# Shaping a minibinder against Immunity protein 26

The target is Immunity protein 26 from Mucilaginibacter, or possibly one domain of it. Its binding site is built mostly from loops and helices, and mixes hydrophobic side chains with charged ones.

Target sequence: MRQKETIGAFVRVPIDDTYHTYGRMINRSVYAFYDFKTDSEIVDLNSIEESAVLFKLMVIKDAVTKGHWKKIGIKELPENLKAPVPFFKQEVGRPNDCSIILVEGNNIKKVSPEDCVGLERFAAWEHDHVEQRLRDYYNGVRNVDSYMLRVNGPLT

The starting binder has 67 residues and three helices: MSNENLLFKLARAMKENPPPEDPEDAAEFARLMQRLRSDPDNFRETVEKLLELIEEYSKKYEKRHGR

In silico complex, binder last:
């Protein structure tokens, strides 16, 4: 039986054989990932929600619909997670040609590369690449995918 | 597929596959990487050619090294 994506739902994200971390669907295709790591199957959703958000990413639906991340509960989104999440585009070969895009609606704004610093690229992540990014965070190492996808990154 | 998703796909292919071992494959890879920046109007075609090249030389690697 397949899971469906549900806004407000928490998902358990396996990062290795022992530990899990947790994400939450906050908008169409968009997940927040919490700085909360456990080795337990049973988790208080309030403890997850009180943790800091590490990053917000667009994620391919297969992460949930194919069962890679198990839905473990749902809560109504707090106001601070309802704000539209900005993602950037930067044209390869034209590095000053940048835009910020909000996933809901057609809100596209031309910006400078400097305005994109600290934002995630408008690209969808597969579950295993998100899991590796979370492992890298907890191991204190640079994540290759986020490095390659940064504004003014190596492929620009 | 969007240009941003093509870029991510290329980055993943480069991360997940060994570099080319044959000199002609290495030269073509370098030429296409230069073209990626110098000819942005053909970005999609250049990425597609890079992905094809990576697949080809990765198959050679697997045959040589038994993977």
């Amino acid at each position: 039986m397949r899971q469906k994506e549900t806004i407000g739902a928490f998902v358990r994200v396996p990062i290795d054989d022992t530990y899990h971390t947790y994400g939450r669907m906050i908008n169409r295709s968009v997940y927040a990932f919490y700085d909360f790591k456990t080795d337990s199957e049973i988790v208080d959703l309030n403890s997850i929600e009180e943790s800091a958000v590490l990053f917000k990413l667009m994620v391919i639906k297969d992460a949930v619909t194919k069962g890679h991340w198990k839905k473990i509960g749902i809560k109504e989104l707090p106001e601070n997670l309802k704000a539209p999440v900005p993602f950037f585009k930067q044209e390869v070969g034209r590095p000053n040609d940048c835009s910020i895009i909000l996933v809901e609606g057609n809100n596209i704004k031309k910006v400078s590369p400097e305005d994109c610093v600290g934002l995630e690229r408008f690209a969808a992540w597969e579950h295993d690449h998100v899991e590796q990014r979370l492992r890298d965070y907890y191991n204190g190492v640079r994540n290759v995918d986020s490095y390659m996808l940064r504004v003014n990154g190596p492929l620009t | 597929m969007s240009n941003e998703n093509l870029l991510f796909k290329l980055a993943r292919a480069m991360k997940e596959n060994p570099p080319p071992e044959d000199p002609e494959d290495a030269a073509e890879f370098a030429r296409l990487m230069q073209r990626l920046r110098s000819d942005p109007d053909n970005f999609r075609e250049t990425v597609e050619k890079l992905l094809e090249l990576i697949e080809e030389y990765s198959k050679k690697y697997e045959k040589r090294h038994g993977r």

Every structure and outcome described here is a computational prediction, and none is an experimental finding.

The binder's first helix lies against target residues including Trp125, Asp145, Met148, Leu149 and Leu155. Its second helix reaches the target's C-terminal tail, while the following loop and third helix meet the target loop containing Val92 and Arg94. Each design makes substitutions in the binder, beginning from the best design so far.

## Design 1

Q: What happens with leucine 7 to valine and phenylalanine 43 to tyrosine?

A: The pair greatly underperforms the starting design in silico. Originally, Leu7 in the first helix rests against target Val92, Arg121 and Leu155, and Phe43 in the third also meets Val92. The variant cannot be placed reliably on the target. Valine's shorter reach or tyrosine's added hydroxyl may disturb this largely nonpolar cluster.

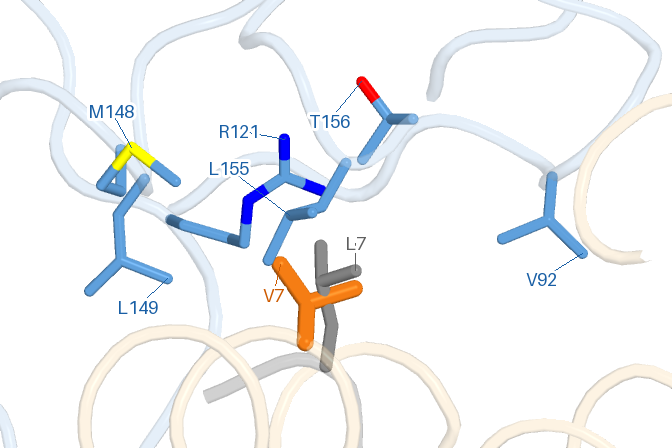
Leucine 7 to valine near target Val92, Arg121 and Leu155, with the old side chain gray, the new one orange and target residues blue. Throughout, dashed lines are the polar contacts of just the one model drawn; the text counts only contacts that most of the models share.

## Design 2

Q: How does glutamate 16 to lysine fare?

A: In silico, it underperforms the starting design by a wide margin. Glu16, in the first helix, only grazes target His129, yet reversing its charge leaves no dependable binding arrangement. That faint contact does not explain the result, though extra positive charge near the binder's Arg12 and Lys15 may be unfavorable.

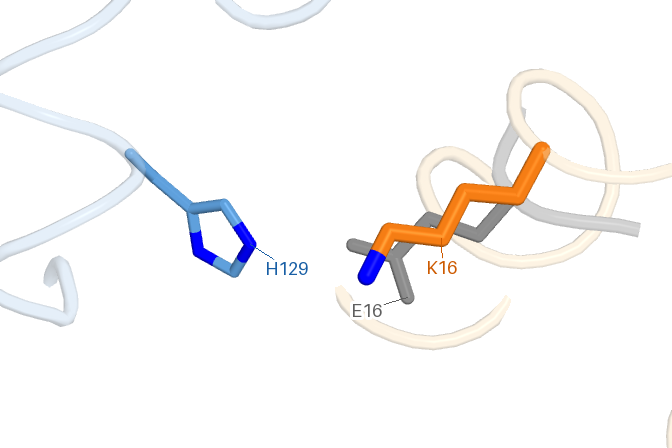
Glutamate 16 to lysine beside target His129.

## Design 3

Q: What follows from arginine 37 to glutamine?

A: This design outperforms the starting one in silico and is carried forward. Arg37, in the second helix, hydrogen-bonds to the backbone of target Pro154 and Thr156 and leans on Thr156. Glutamine keeps both interactions with Thr156 and gives up the bond to Pro154. A shorter, neutral hydrogen-bond donor may fit the target's tail more comfortably.

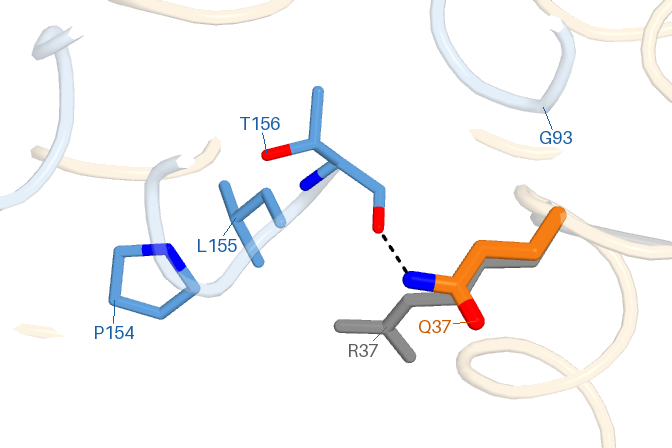
Arginine 37 to glutamine beside target Pro154, Leu155 and Thr156.

## Design 4

Q: What about phenylalanine 8 to asparagine, glutamate 16 to lysine and leucine 36 to glutamine?

A: Together they heavily underperform the best design so far in silico. Phe8, in the first helix, sits among target Ala124, Trp125, His129, Asp145 and Leu149, while Leu36 in the second brushes target Val92 and Gly93. No convincing complex emerges afterward. Losing the aromatic ring is plausibly costly, but Lys16 has already caused a large setback alone.

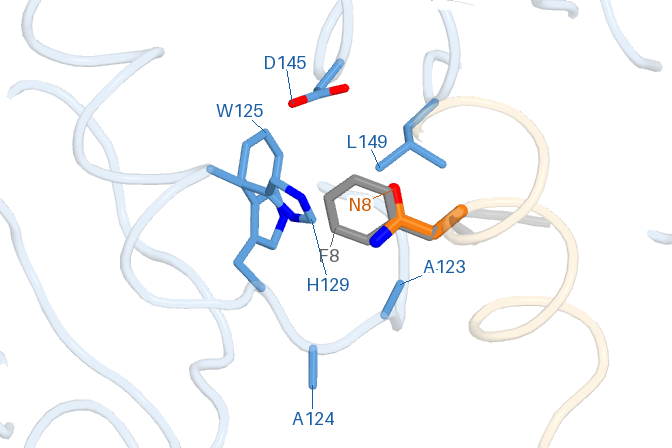
Phenylalanine 8 to asparagine, overlaid on the earlier design's pose, near target Trp125, Asp145 and Leu149.

## Design 5

Q: How do glutamate 4 to glycine and lysine 15 to threonine fare?

A: They outperform the best design so far in silico, and both are kept. In the first helix, Glu4 forms a salt bridge with target Arg121 and a hydrogen bond to the backbone of target Gln90, whereas glycine only skims target Phe122 and Ala123. Thr15 retains lysine's contact with target Val144 but loses its salt bridge to target Asp145. Binder Gln37 also stops resting on target Thr156.

These losses do not explain the gain. Perhaps the salt bridges repay little of the cost of immobilizing long side chains and stripping water from their charges.

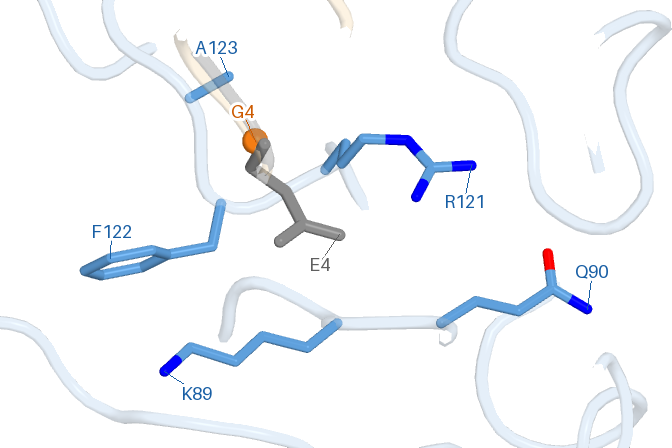
Glutamate 4 to glycine near target Gln90, Arg121 and Phe122.

## Design 6

Q: What comes of phenylalanine 8 to valine, leucine 10 to arginine and glutamine 37 to lysine?

A: The design underperforms the best design so far in silico, and severely. Beforehand, Phe8 lies against target Trp125 and Leu149, Leu10 in the first helix meets target Leu155, and Gln37 now bonds to that leucine's backbone. The variant's placement is uncertain. Valine may leave a gap, and the new positive charges may sit poorly near a hydrophobic residue.

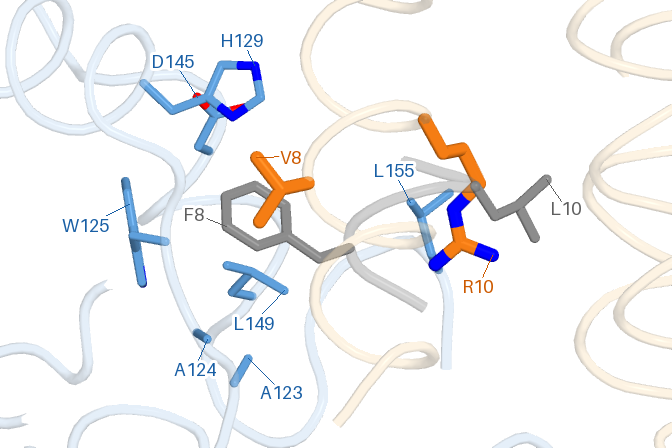
Phenylalanine 8 to valine and leucine 10 to arginine, with target Trp125, Leu149 and Leu155.

## Design 7

Q: What happens with phenylalanine 8 to tyrosine, leucine 10 to glycine and alanine 11 to tyrosine?

A: This combination greatly underperforms the best design so far in silico. The original first-helix residues touch target Trp125, Leu155 and Met148, respectively, and replacing them yields no trustworthy complex. The tyrosines may crowd the interface, while glycine removes a hydrophobic side chain and can loosen a helix.

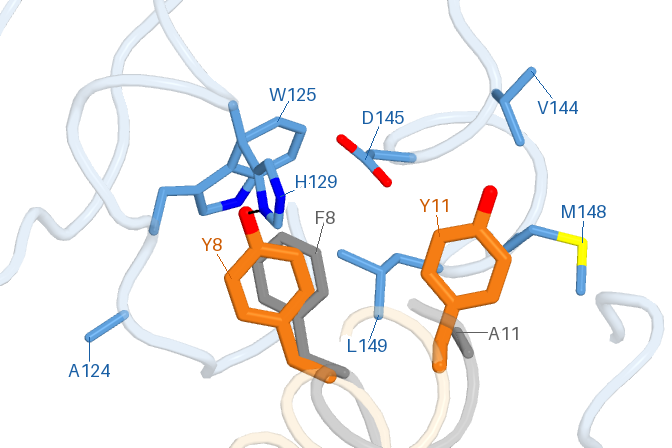
Phenylalanine 8 to tyrosine and alanine 11 to tyrosine, with target Trp125, Asp145 and Met148.

## Design 8

Q: What do leucine 10 to methionine and phenylalanine 43 to methionine do?

A: In silico, they underperform the best design so far by a large margin. Met43 still meets target Val92, but Met10 hardly reaches target Leu155. Binder Gln37 loses its hydrogen bond, and binder Pro40 and Asp41 lose their packing and salt bridge with target Arg94. Methionine is hydrophobic but flexible, so it may brace this region less well.

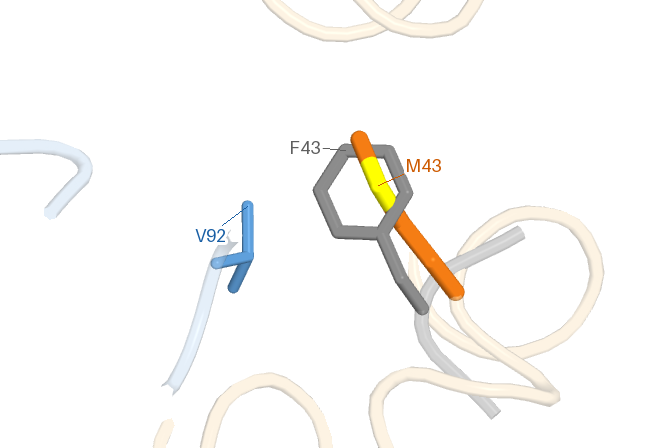
Phenylalanine 43 to methionine beside target Val92.

## Design 9

Q: What is the effect of lysine 49 to glutamate?

A: It roughly matches the best design so far in silico and is not adopted here. Neither side chain makes a lasting target contact from this third-helix position, which probably explains why the charge reversal matters little.

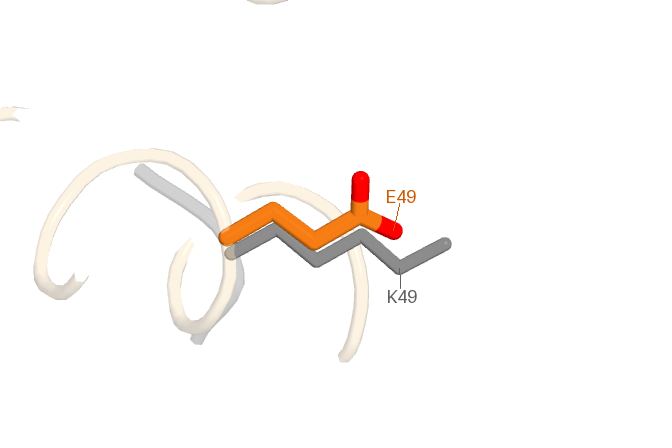
Lysine 49 to glutamate, with no target residue near enough to be drawn.

## Design 10

Q: How do asparagine 5 to valine, arginine 12 to isoleucine and phenylalanine 43 to tyrosine fare?

A: They sharply underperform the best design so far in silico. In the first helix, Asn5 hydrogen-bonds to the backbone of target Ala124, while Arg12 pairs with target Glu126 and bonds to target His129. The variant finds no reliable position. Valine and isoleucine side chains cannot make those polar interactions, though Tyr43, replacing a ring that rests on target Val92, may share the blame.

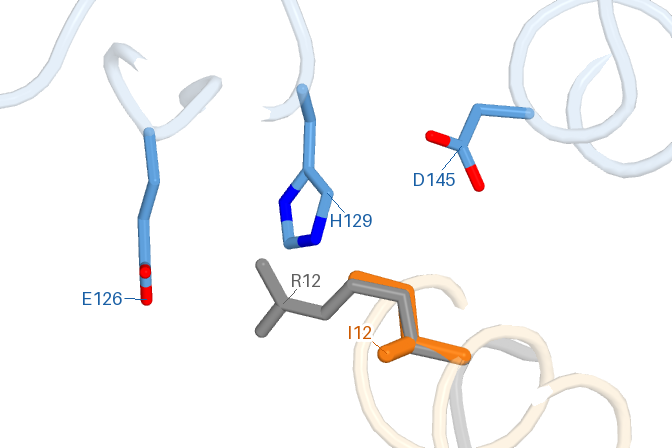
Arginine 12 to isoleucine, overlaid on the earlier design's pose, near target Glu126, His129 and Asp145.

## Design 11

Q: What about serine 2 to glycine, leucine 7 to isoleucine and glutamine 37 to asparagine?

A: The result strongly underperforms the best design so far in silico. Ser2, in the opening loop, only brushes target Phe122, whereas Leu7 and Gln37 both engage target Leu155. No credible complex is predicted afterward. Isoleucine branches closer to the backbone and asparagine is shorter than glutamine, so even these conservative substitutions may spoil the fit.

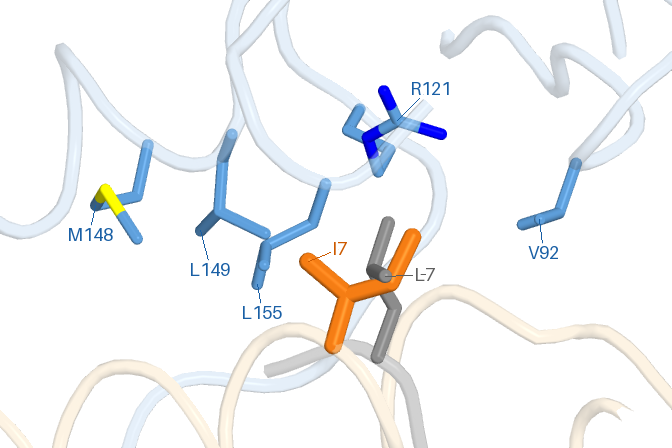
Leucine 7 to isoleucine among target Val92, Arg121 and Leu155.

## Design 12

Q: What follows from leucine 7 to aspartate and glutamine 37 to asparagine?

A: Against the best design so far, this pair greatly underperforms in silico. Leu7's packing and Gln37's backbone bond give way to an uncertain arrangement. Although target Arg121 is nearby, aspartate would put a charge between hydrophobic target Val92 and Leu155. That is probably costly, but its effect cannot be separated from that of Asn37.

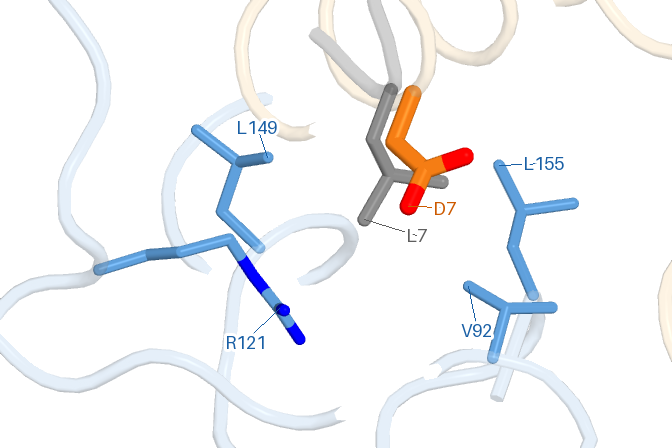
Leucine 7 to aspartate, overlaid on the earlier design's pose, near target Val92, Arg121 and Leu155.

## Design 13

Q: How does glutamate 16 to histidine fare?

A: Histidine outperforms the best design so far in silico and is carried forward. A glancing contact with target His129 becomes one with target Asp145, and binder Arg12 now also packs against Asp145. Mostly neutral histidine may ease repulsion near that aspartate without adding lysine's full positive charge.

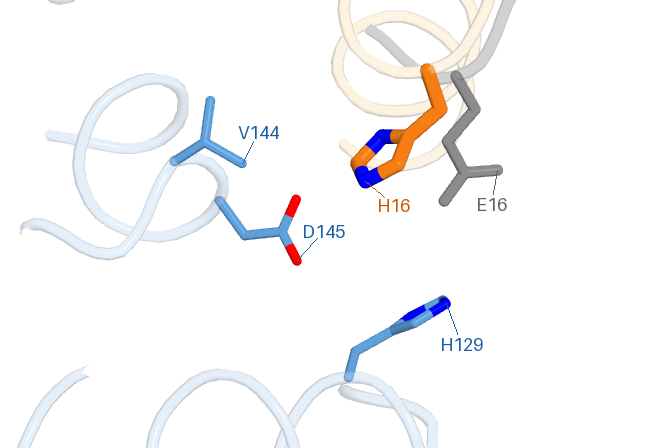
Glutamate 16 to histidine near target His129, Val144 and Asp145.

## Design 14

Q: What does leucine 10 to valine do?

A: This single substitution heavily underperforms the best design so far in silico. Valine still touches target Leu155, but binder Pro40 loses contact with target Arg94. So modest a change hardly accounts for the outcome. Valine's shorter reach and lower preference for helices may contribute.

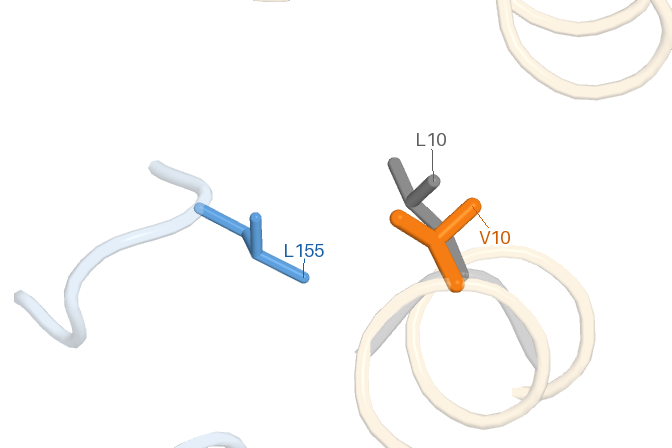
Leucine 10 to valine beside target Leu155.

## Design 15

Q: What is the effect of alanine 11 to leucine?

A: In silico, it underperforms the best design so far by a long way. Leucine keeps alanine's contact with target Met148 and adds target Asp145, while binder Phe8 gains target His129. However, binder Leu10 and Met14 lose target Leu155, and binder Thr15 loses target Val144. The larger side chain seems to act as a wedge that lifts its neighbors away.

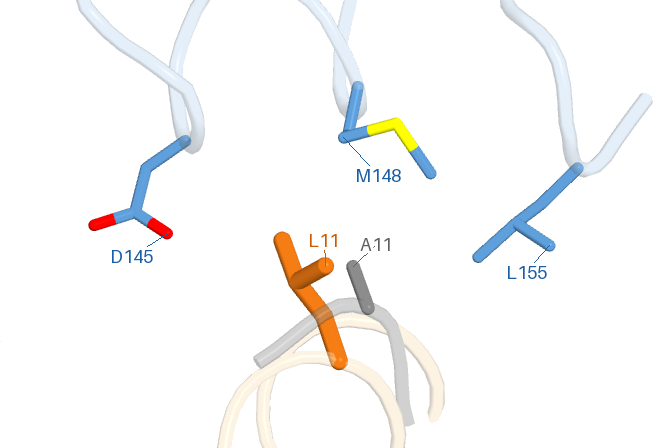
Alanine 11 to leucine near target Asp145, Met148 and Leu155.

## Design 16

Q: What comes of serine 2 to tryptophan, lysine 49 to glutamate and tyrosine 61 to histidine?

A: The combination outperforms the best design so far in silico, and all three are kept. Where serine grazes target Phe122, tryptophan spreads across target Met58, Phe122 and Ala123. Binder Asn5 gains target Ala123 and binder Leu7 gains target Leu149, although binder Phe8 loses target Ala124. Positions 49 and 61, in the third helix, have no persistent target contact before or after. The broad tryptophan ring is a plausible contributor, but no design tests it alone.

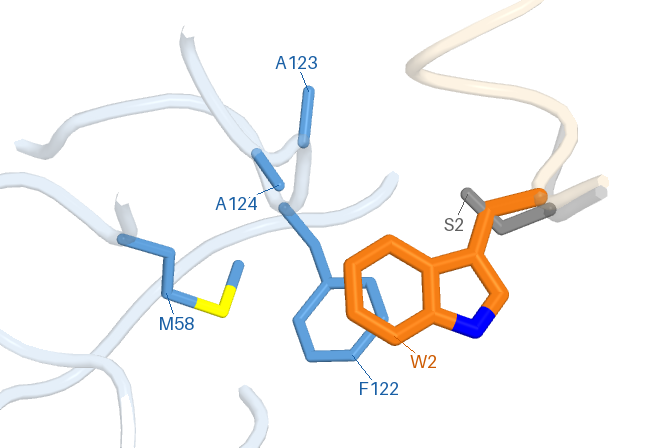
Serine 2 to tryptophan beside target Met58, Phe122 and Ala123.

## What this target wants from a binder

Design 16 is the best overall and greatly outperforms the starting design in silico, with a confidently predicted interface. It carries Trp2, Gly4, Thr15, His16, Gln37, Glu49 and His61.

Final sequence: MWNGNLLFKLARAMTHNPPPEDPEDAAEFARLMQRLQSDPDNFRETVEELLELIEEYSKKHEKRHGR

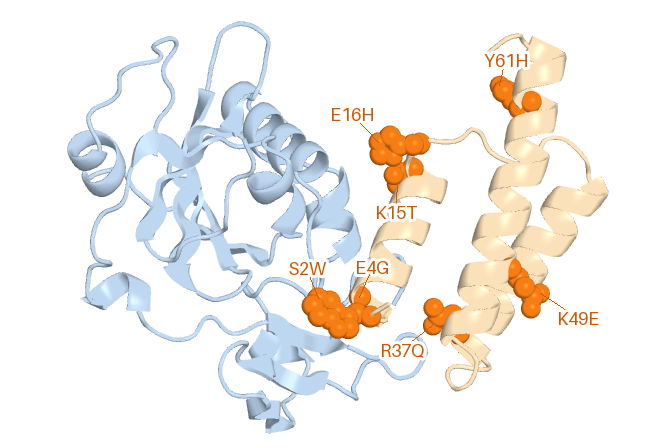
The whole final complex, with the target pale blue, the binder pale orange and side chains that differ from the start as orange spheres.

The predictions favor a closely fitted hydrophobic face on the binder's first helix: Leu7 against target Val92 and Leu149, Phe8 against target Trp125, Leu10 and Met14 against target Leu155, and small Ala11 against target Met148. Binder Leu36 and Phe43 also cover target Val92, and a large aromatic at position 2 extends the interface to target Met58.

Around this face, the favored design keeps polar partners. Binder Asn5 and Gln37 bond to the target backbone, while binder Arg12 and Asp41 form salt bridges with target Asp145 and Arg94, respectively. Smaller, uncharged residues at binder positions 4 and 15 are favored as a pair, as is histidine at 16.

The predictions argue most directly against valine at binder position 10, a bulky residue such as leucine at 11 and lysine at 16. They also discourage replacing the binder's Leu7, Phe8 or Phe43, even with similar side chains, although that evidence comes only from combined substitutions.